# Mutational analysis of a minibinder against a STAS/SEC14 domain-containing protein

The target was a STAS/SEC14 domain-containing protein from *Thalassomonas*.

Target sequence: MTDNALDKNNGNNSGNKPGSYSIEHQDNILDTRVYGPLPPQVVEQYHRDMRSACESFQGKKWGALVTYYGGELITPDTEETLISIAKHRIQHGMVANATVILESKHTDLQQMQLKRIYQSCQLEFHVFTNTEIARNWLSQYLAQQ

Starting binder sequence: MTEKEKAEKEFRKLLKKLYKKKVREGVSEEEAKKDYKAKFKAFKLFLKKGKPNNMINLVKEIV

This is the structural model for those sequences.
Amino acid sequence: MTDNALDKNNGNNSGNKPGSYSIEHQDNILDTRVYGPLPPQVVEQYHRDMRSACESFQGKKWGALVTYYGGELITPDTEETLISIAKHRIQHGMVANATVILESKHTDLQQMQLKRIYQSCQLEFHVFTNTEIARNWLSQYLAQQ
Amino acid sequence: MTEKEKAEKEFRKLLKKLYKKKVREGVSEEEAKKDYKAKFKAFKLFLKKGKPNNMINLVKEIV
């Protein structure tokens, strides 16, 4: 078992618990998992950790693999925030986002909301039903960049 | 009828179509009602921000 998956991310919050997240570097992929809605103080830590993780690529091209467990429909304020965040990450080397939405009753609209958000940023974006399929696509896409 | 009321009426028609589609596809009526209510609640937020078409156009693509 490698230290990458456990040690670097567990200082944030325990993964797999409702209201938690995990962040892991896997070569040029930033693998994040978000378990349900995050409480406000956890959101603040999440944003700090994500900024640090994005900066660690030092401008090299990278891709986001994002897995949501549950979640809510995107609000107008959240949409504005996600667009701003996406632009910042693109400025710092993000070239693609592969997203998986699990355990949600609203996946149909959630995926379309995310598609609109990332298309407005000219980002290569796809939704998958399975994390391993998403990872494989993202790895192949990044190899061609 | 105001522009907001027209948009709301249009969205309700779309959500009724989506509800029927989900039930035909095997979603329980209880879950389809929860989905309807959640999508309408989200729509009202977009309507308050003057962006009803953000939701209307998306739901049109999935009905």
């Amino acid at each position: 078992m490698t230290d990458n998956a456990l040690d670097k991310n567990n200082g944030n919050n325990s993964g797999n618990k409702p209201g938690s997240y995990s962040i892991e570097h896997q070569d040029n992929i930033l693998d994040t998992r978000v378990y349900g809605p995050l409480p406000p103080q956890v959101v603040e830590q999440y944003h700090r950790d994500m900024r640090s993780a994005c900066e660690s690529f030092q401008g090299k091209k990278w891709g986001a693999l994002v897995t949501y467990y549950g979640g809510e429909l995107i609000t107008p304020d959240t949409e504005e925030t996600l667009i701003s965040i996406a632009k910042h990450r693109i400025q710092h080397g993000m070239v693609a986002n592969a997203t998986v939405i699990l355990e949600s009753k609203h996946t149909d609209l959630q995926q379309m909301q995310l598609k609109r958000i990332y298309q407005s940023c000219q980002l290569e974006f796809h939704v998958f039903t399975n994390t391993e399929i998403a990872r494989n696509w993202l790895s192949q896409y990044l190899a061609q960049q | 009828m105001t522009e907001k009321e027209k948009a709301e009426k249009e969205f309700r028609k779309l959500l009724k179509k989506l509800y029927k589609k989900k039930v035909r596809e095997g979603v329980s009526e209880e879950e389809a009602k929860k989905d309807y209510k959640a999508k309408f609640k989200a729509f009202k937020l977009f309507l308050k921000k003057g962006k009803p078409n953000n939701m209307i156009n998306l739901v049109k693509e999935i009905v």

All structures and outcomes described here were computed, and none was confirmed by experiment.

## The rim of the interface and helix 3

The first step put threonine in place of binder Lys49 and leucine in place of Glu61, a pair predicted to be strongly deleterious. Lys49, on helix 2, had rested against target Pro76 and formed a salt bridge with Asp77, while Glu61, on helix 3, had lain against target Met112. Threonine cannot supply that ion pair, but the variant could not be placed reliably, and neither mutation could be blamed alone.

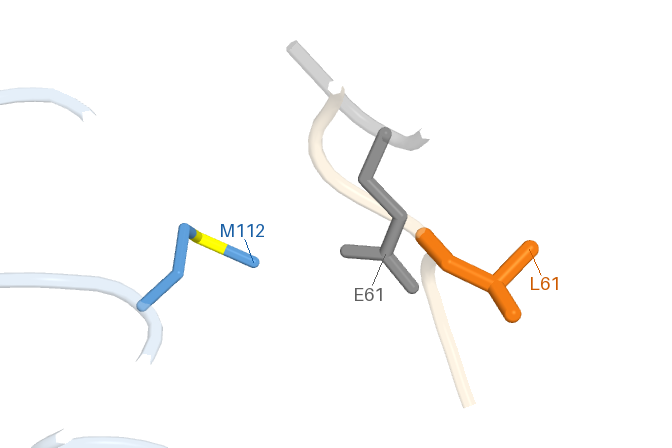
Leucine (orange) in place of binder Glu61 (gray), overlaid on the earlier pose, with target Met112 in blue. Dashes in these pictures mark polar contacts in a single prediction; the text counts only contacts that most of the models share.

With histidine in place of Leu45 and phenylalanine in place of Val59, the binder ranked far lower than the starting design, which remained the reference. Leu45 had covered target Thr75 and Pro76, and Val59 had met target Leu109. The new binding mode was uncertain; added polarity at the first site or added bulk at the second may have spoiled the fit.

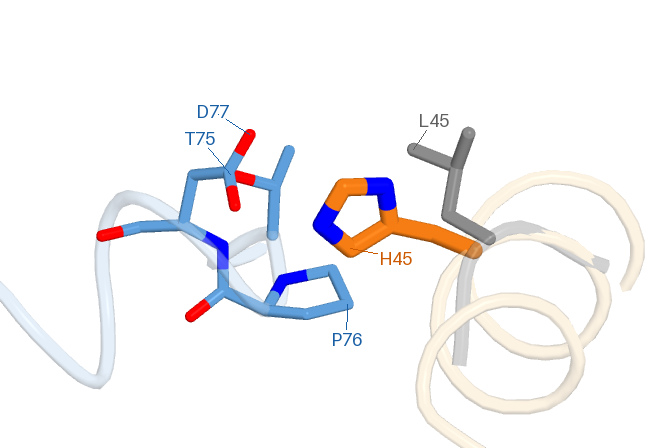
Histidine in place of binder Leu45, overlaid on the earlier pose beside target Thr75, Pro76 and Asp77.

Aspartate in place of Glu31, together with arginine in place of Lys51, was computed to be unfavorable. Glu31 on helix 2 had only grazed target Lys105, whereas the loop residue Lys51 had paired with target Glu80. Both charges were conserved, which suggests that reach or shape mattered, although no dependable structure showed how.

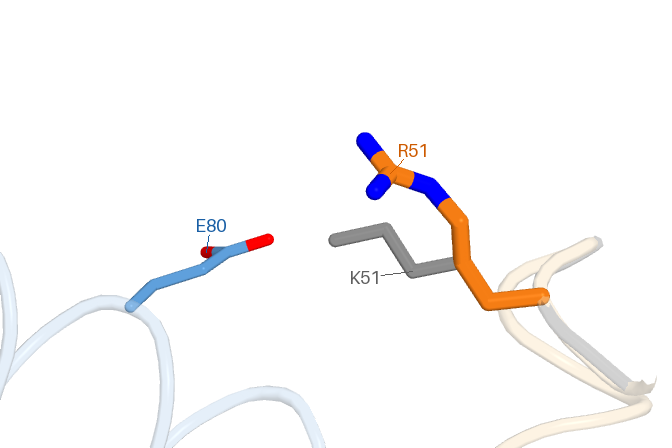
Arginine in place of binder Lys51, overlaid on the earlier pose beside target Glu80.

The next step combined threonine in place of Glu31, tyrosine in place of Lys34 and phenylalanine in place of Leu58, and it greatly underperformed in silico. Glu31 and Lys34 had made marginal contact with target Lys105 and His106, respectively. Leu58, on helix 3, had nestled among target Leu109, Met112, Gln113 and Arg116. An aromatic ring might crowd that site, but the unresolved pose and the accompanying mutations left this conjectural.

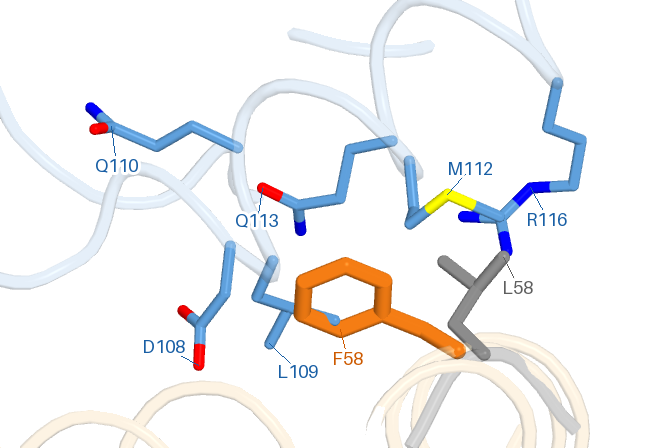
Phenylalanine in place of binder Leu58, overlaid on the earlier pose among target Leu109, Met112, Gln113 and Arg116.

## The surfaces around target Pro76 and Asp108

Alanine in place of Leu45 and methionine in place of Phe46 were together predicted to be harmful. Both original side chains had leaned on target Thr75 and Pro76, with Phe46 also reaching Ile74, and neither replacement held a persistent contact. The binder shifted, so that its Asn54 met target Pro76, its Met55 met target Leu73 and its Glu61 paired with target Arg116. These gains apparently failed to offset the losses, which included the hydrogen bond from Asp35 to target His106 and the packing of Ala38 and Ala42 against target His106 and Leu73.

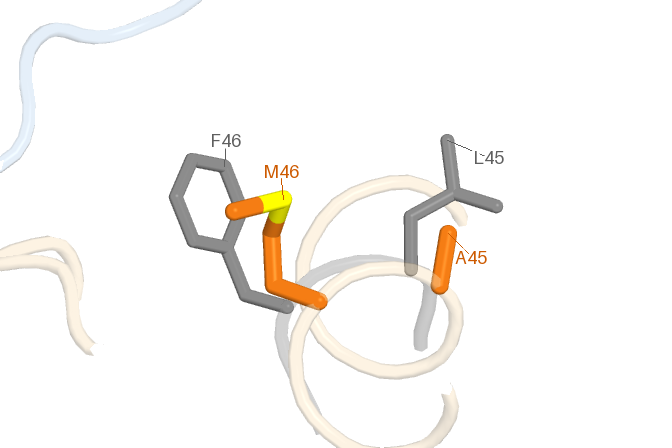
Alanine in place of binder Leu45 and methionine in place of Phe46, with the old binder overlaid on the new pose.

Asparagine in place of Lys22, on helix 1, was predicted to be strongly beneficial, and this variant became the reference. The lysine had formed a salt bridge with target Asp108, whereas the shorter, neutral asparagine made no lasting contact with the target. The contacts did not explain the gain.

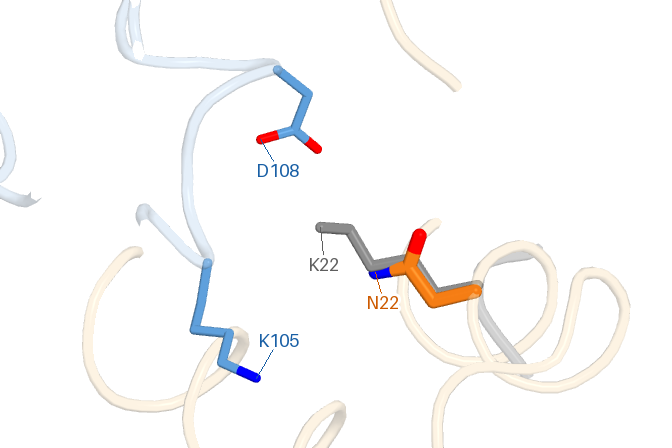
Asparagine in place of binder Lys22, with target Lys105 and Asp108.

## The central contacts of helices 2 and 3

Threonine in place of Lys34, with tyrosine in place of Val59, ranked far below the new reference. Lys34 had merely brushed target His106, while Val59 had sat against target Leu109. No reliable pose emerged, as with phenylalanine at position 59 earlier, hinting that an aromatic ring is too large there.

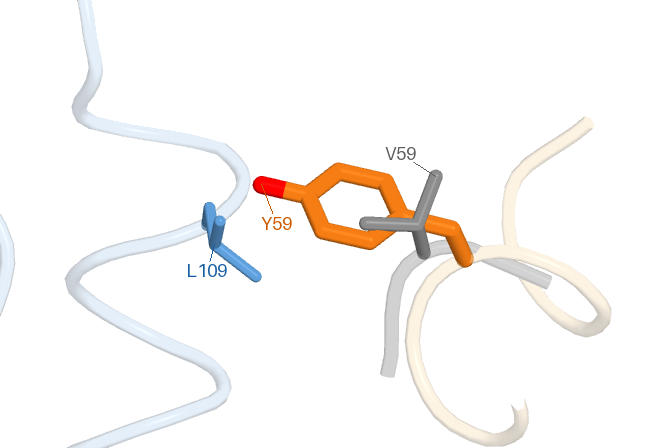
Tyrosine in place of binder Val59, overlaid on the earlier pose beside target Leu109.

A step introducing arginine in place of Lys39 and tyrosine in place of Phe46 was computed to be highly unfavorable. Lys39 had lain against target Leu73 and Leu109 while pairing with Asp108, a setting suited to lysine's hydrocarbon stem and charged tip. Phe46 had contacted target Thr75 and Pro76. Either the broader guanidinium group or the added hydroxyl could have disturbed the packing, but the modelled complex was too uncertain to say.

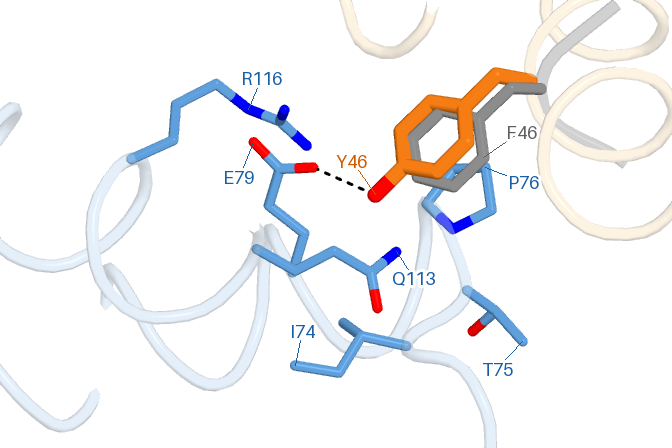
Tyrosine in place of binder Phe46, with target Ile74, Thr75, Pro76 and Glu79.

Leucine in place of Phe46, tyrosine in place of Val59 and valine in place of Ile62 were jointly predicted to be very harmful. The mutations removed the ring beside target Thr75 and Pro76, enlarged a neighbor of target Leu109, and shortened the side chain lying against target Asp108 and Leu109. The variant had no well-defined position on the target, again consistent with limited room at position 59, though not proof of it.

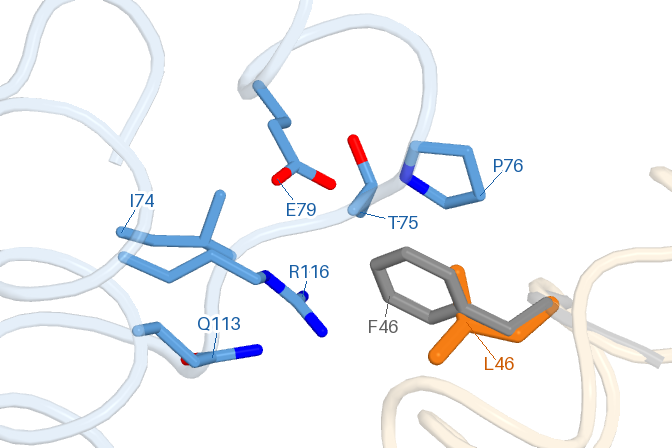
Leucine in place of binder Phe46, overlaid on the earlier pose near target Ile74, Thr75 and Pro76.

Tyrosine in place of Phe46, tested alone, underperformed the reference in silico by a wide margin. The ring still lay against target Thr75 and Pro76, and the residue gained hydrogen bonds to target Glu79 and the backbone of Ile74. These seemingly useful contacts did not account for the result: additional hydrogen bonds were no guarantee of a better prediction.

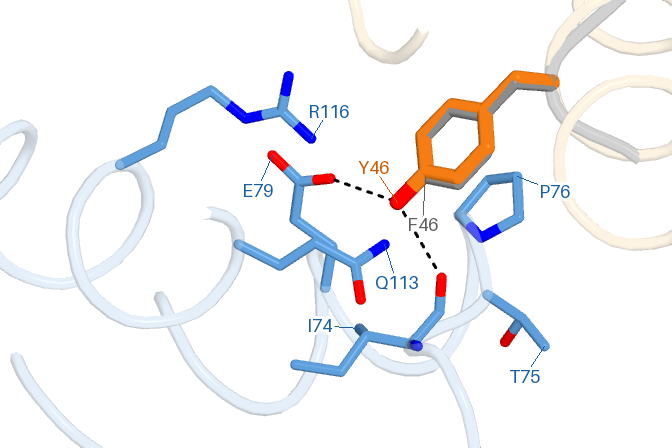
Tyrosine in place of binder Phe46, with target Ile74, Thr75, Pro76, Glu79, Gln113 and Arg116.

## The target surface from Lys105 to Arg116

Aspartate in place of Glu31, this time with glutamine in place of Leu58, was predicted to be severely deleterious. In the current reference, Glu31 formed a salt bridge with target Lys105, which the shorter aspartate might not reach. Glutamine would also bring a polar amide to the hydrophobic surface of target Leu109 and Met112. Without a trustworthy pose, both explanations remained tentative.

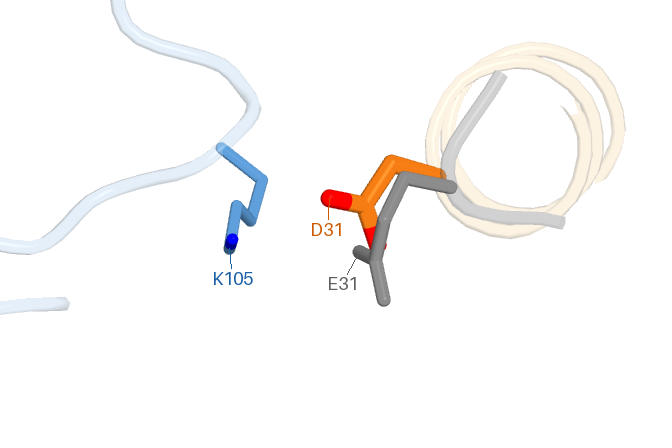
Aspartate in place of binder Glu31, overlaid on the earlier pose beside target Lys105.

With tyrosine in place of Leu58 as its only mutation, the binder ranked far lower. Leucine's contacts with target Leu109, Met112, Gln113 and Arg116 gave way to an indeterminate arrangement. This step isolated position 58 and supported the inference that it accommodates a large ring poorly.

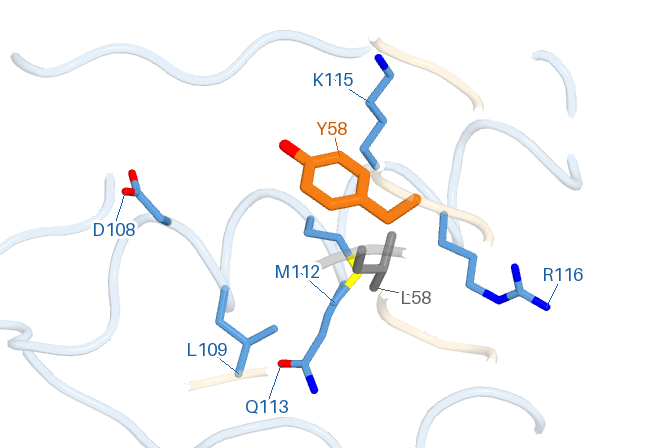
Tyrosine in place of binder Leu58, with target Leu109, Met112, Gln113 and Arg116.

Isoleucine in place of Ala38, on helix 2, was computed to be very unfavorable. The alanine methyl group had fitted against target His106. The variant could not be positioned with confidence, plausibly because a bulky, branched side chain prevented so close an approach.

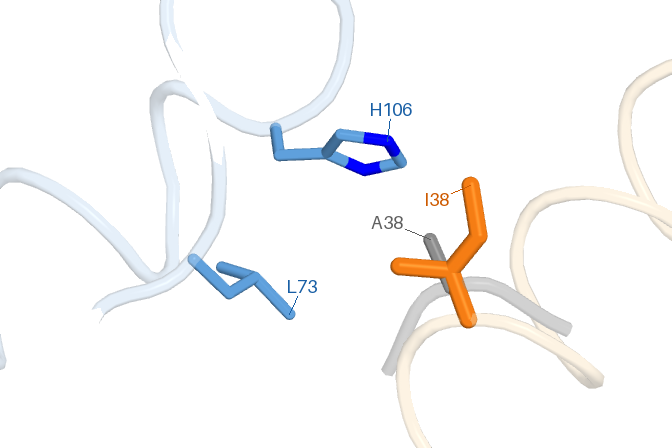
Isoleucine in place of binder Ala38, with target Leu73 and His106.

One helical turn away, glutamine in place of Asp35 was predicted to be highly harmful. Aspartate had hydrogen-bonded to target His106, despite lying near the like charge of target Asp108. Glutamine still touched His106 but bonded instead to the backbone of target Lys105, and binder Ala38 lost its contact with the histidine. Preserving the geometry around His106 seemed to matter more than relieving the repulsion.

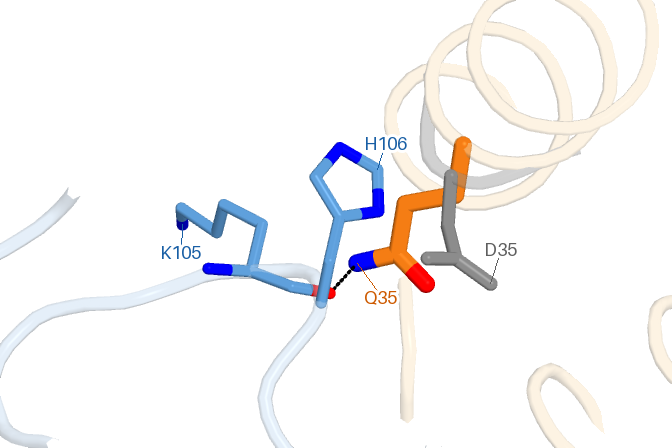
Glutamine in place of binder Asp35, with target Lys105 and His106.

## The target's Leu73–Thr75 loop and neighboring helices

Tyrosine in place of Phe46, combined with alanine in place of Leu58, outperformed the reference in silico, and both mutations were carried forward. Tyr46 lay against target Ile74, Thr75 and Pro76, with hydrogen bonds to Glu79 and the backbones of Ile74 and Thr75. Of leucine's partners, Ala58 retained only target Met112, and binder Lys39 lost contact with target Leu73. Because tyrosine alone had fared so poorly, its effect evidently depended on position 58. The smaller residue may have let the binder settle in a way that suited the tyrosine, although alanine was never tested alone.

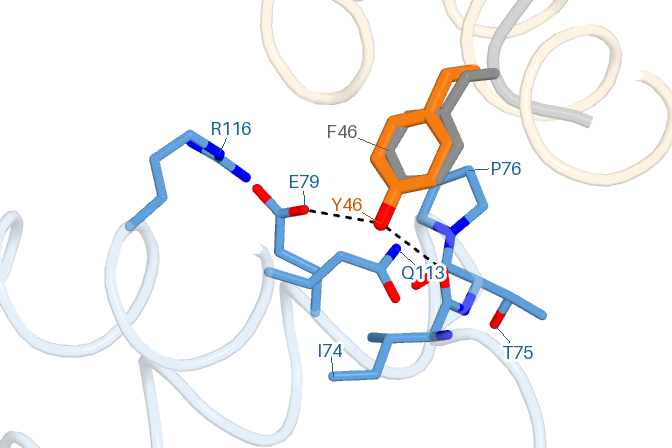
Tyrosine in place of binder Phe46, shown with target Ile74, Thr75, Pro76 and Glu79.

Lysine in place of Asn22, valine in place of Ala42 and leucine in place of Lys44 were together predicted to be helpful, giving a new reference. Lys22 restored the salt bridge with target Asp108. On helix 2, Val42 kept alanine's contact with target Leu73 while offering more nonpolar surface, and position 44 had no stable target contact before or after. Binder Lys39 regained target Leu73, whereas Tyr46 ceased packing against target Ile74 but kept its hydrogen bonds. Fuller coverage of Leu73 may have contributed, but no single mutation could be credited.

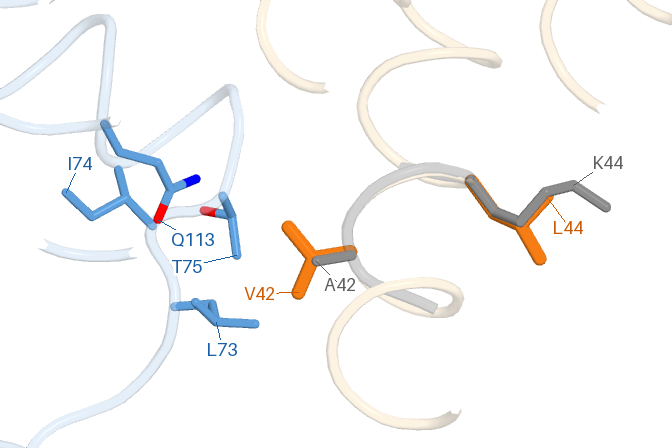
Valine in place of binder Ala42 and leucine in place of Lys44, with target Leu73, Ile74, Thr75 and Gln113.

## The interface as a whole

This last reference was the best design overall, ranking far higher than the start and having a confidently predicted interface. Its net mutations were Val42, Leu44, Tyr46 and Ala58.

Final binder sequence: MTEKEKAEKEFRKLLKKLYKKKVREGVSEEEAKKDYKAKFKVFLLYLKKGKPNNMINAVKEIV

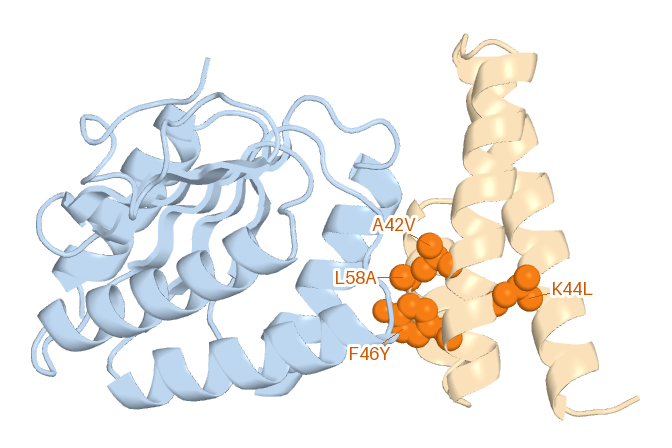
The final complex, with the target in pale blue, the binder in pale orange and side chains that differ from the start as orange spheres.

The predictions favored an interface carried by binder helices 2 and 3. Along helix 2, they preferred aspartate at 35 and a small residue at 38 against target His106. The best design also had lysine at 39 spanning target Leu73, Leu109 and Asp108, aliphatic residues at 42 and 45 over target Leu73 and Pro76, and lysine at 49 opposite target Asp77. On helix 3, Asn54 hydrogen-bonded to target Glu79 and Arg116, the nonpolar Met55, Val59 and Ile62 gathered around target Leu109, and Ala58 and Glu61 met target Met112.

Some preferences depended on context. Tyrosine at 46, bonding to the target's loop backbone and Glu79, was favored only alongside alanine at 58, and the salt bridge from position 22 was removed in one favorable step and restored in another. The predictions argued against bulk at 38, glutamine at 35 and aromatic rings at 58. Less certainly, since these appeared only in combinations, they also disfavored aromatic rings at 59 and the loss of the ring at 46.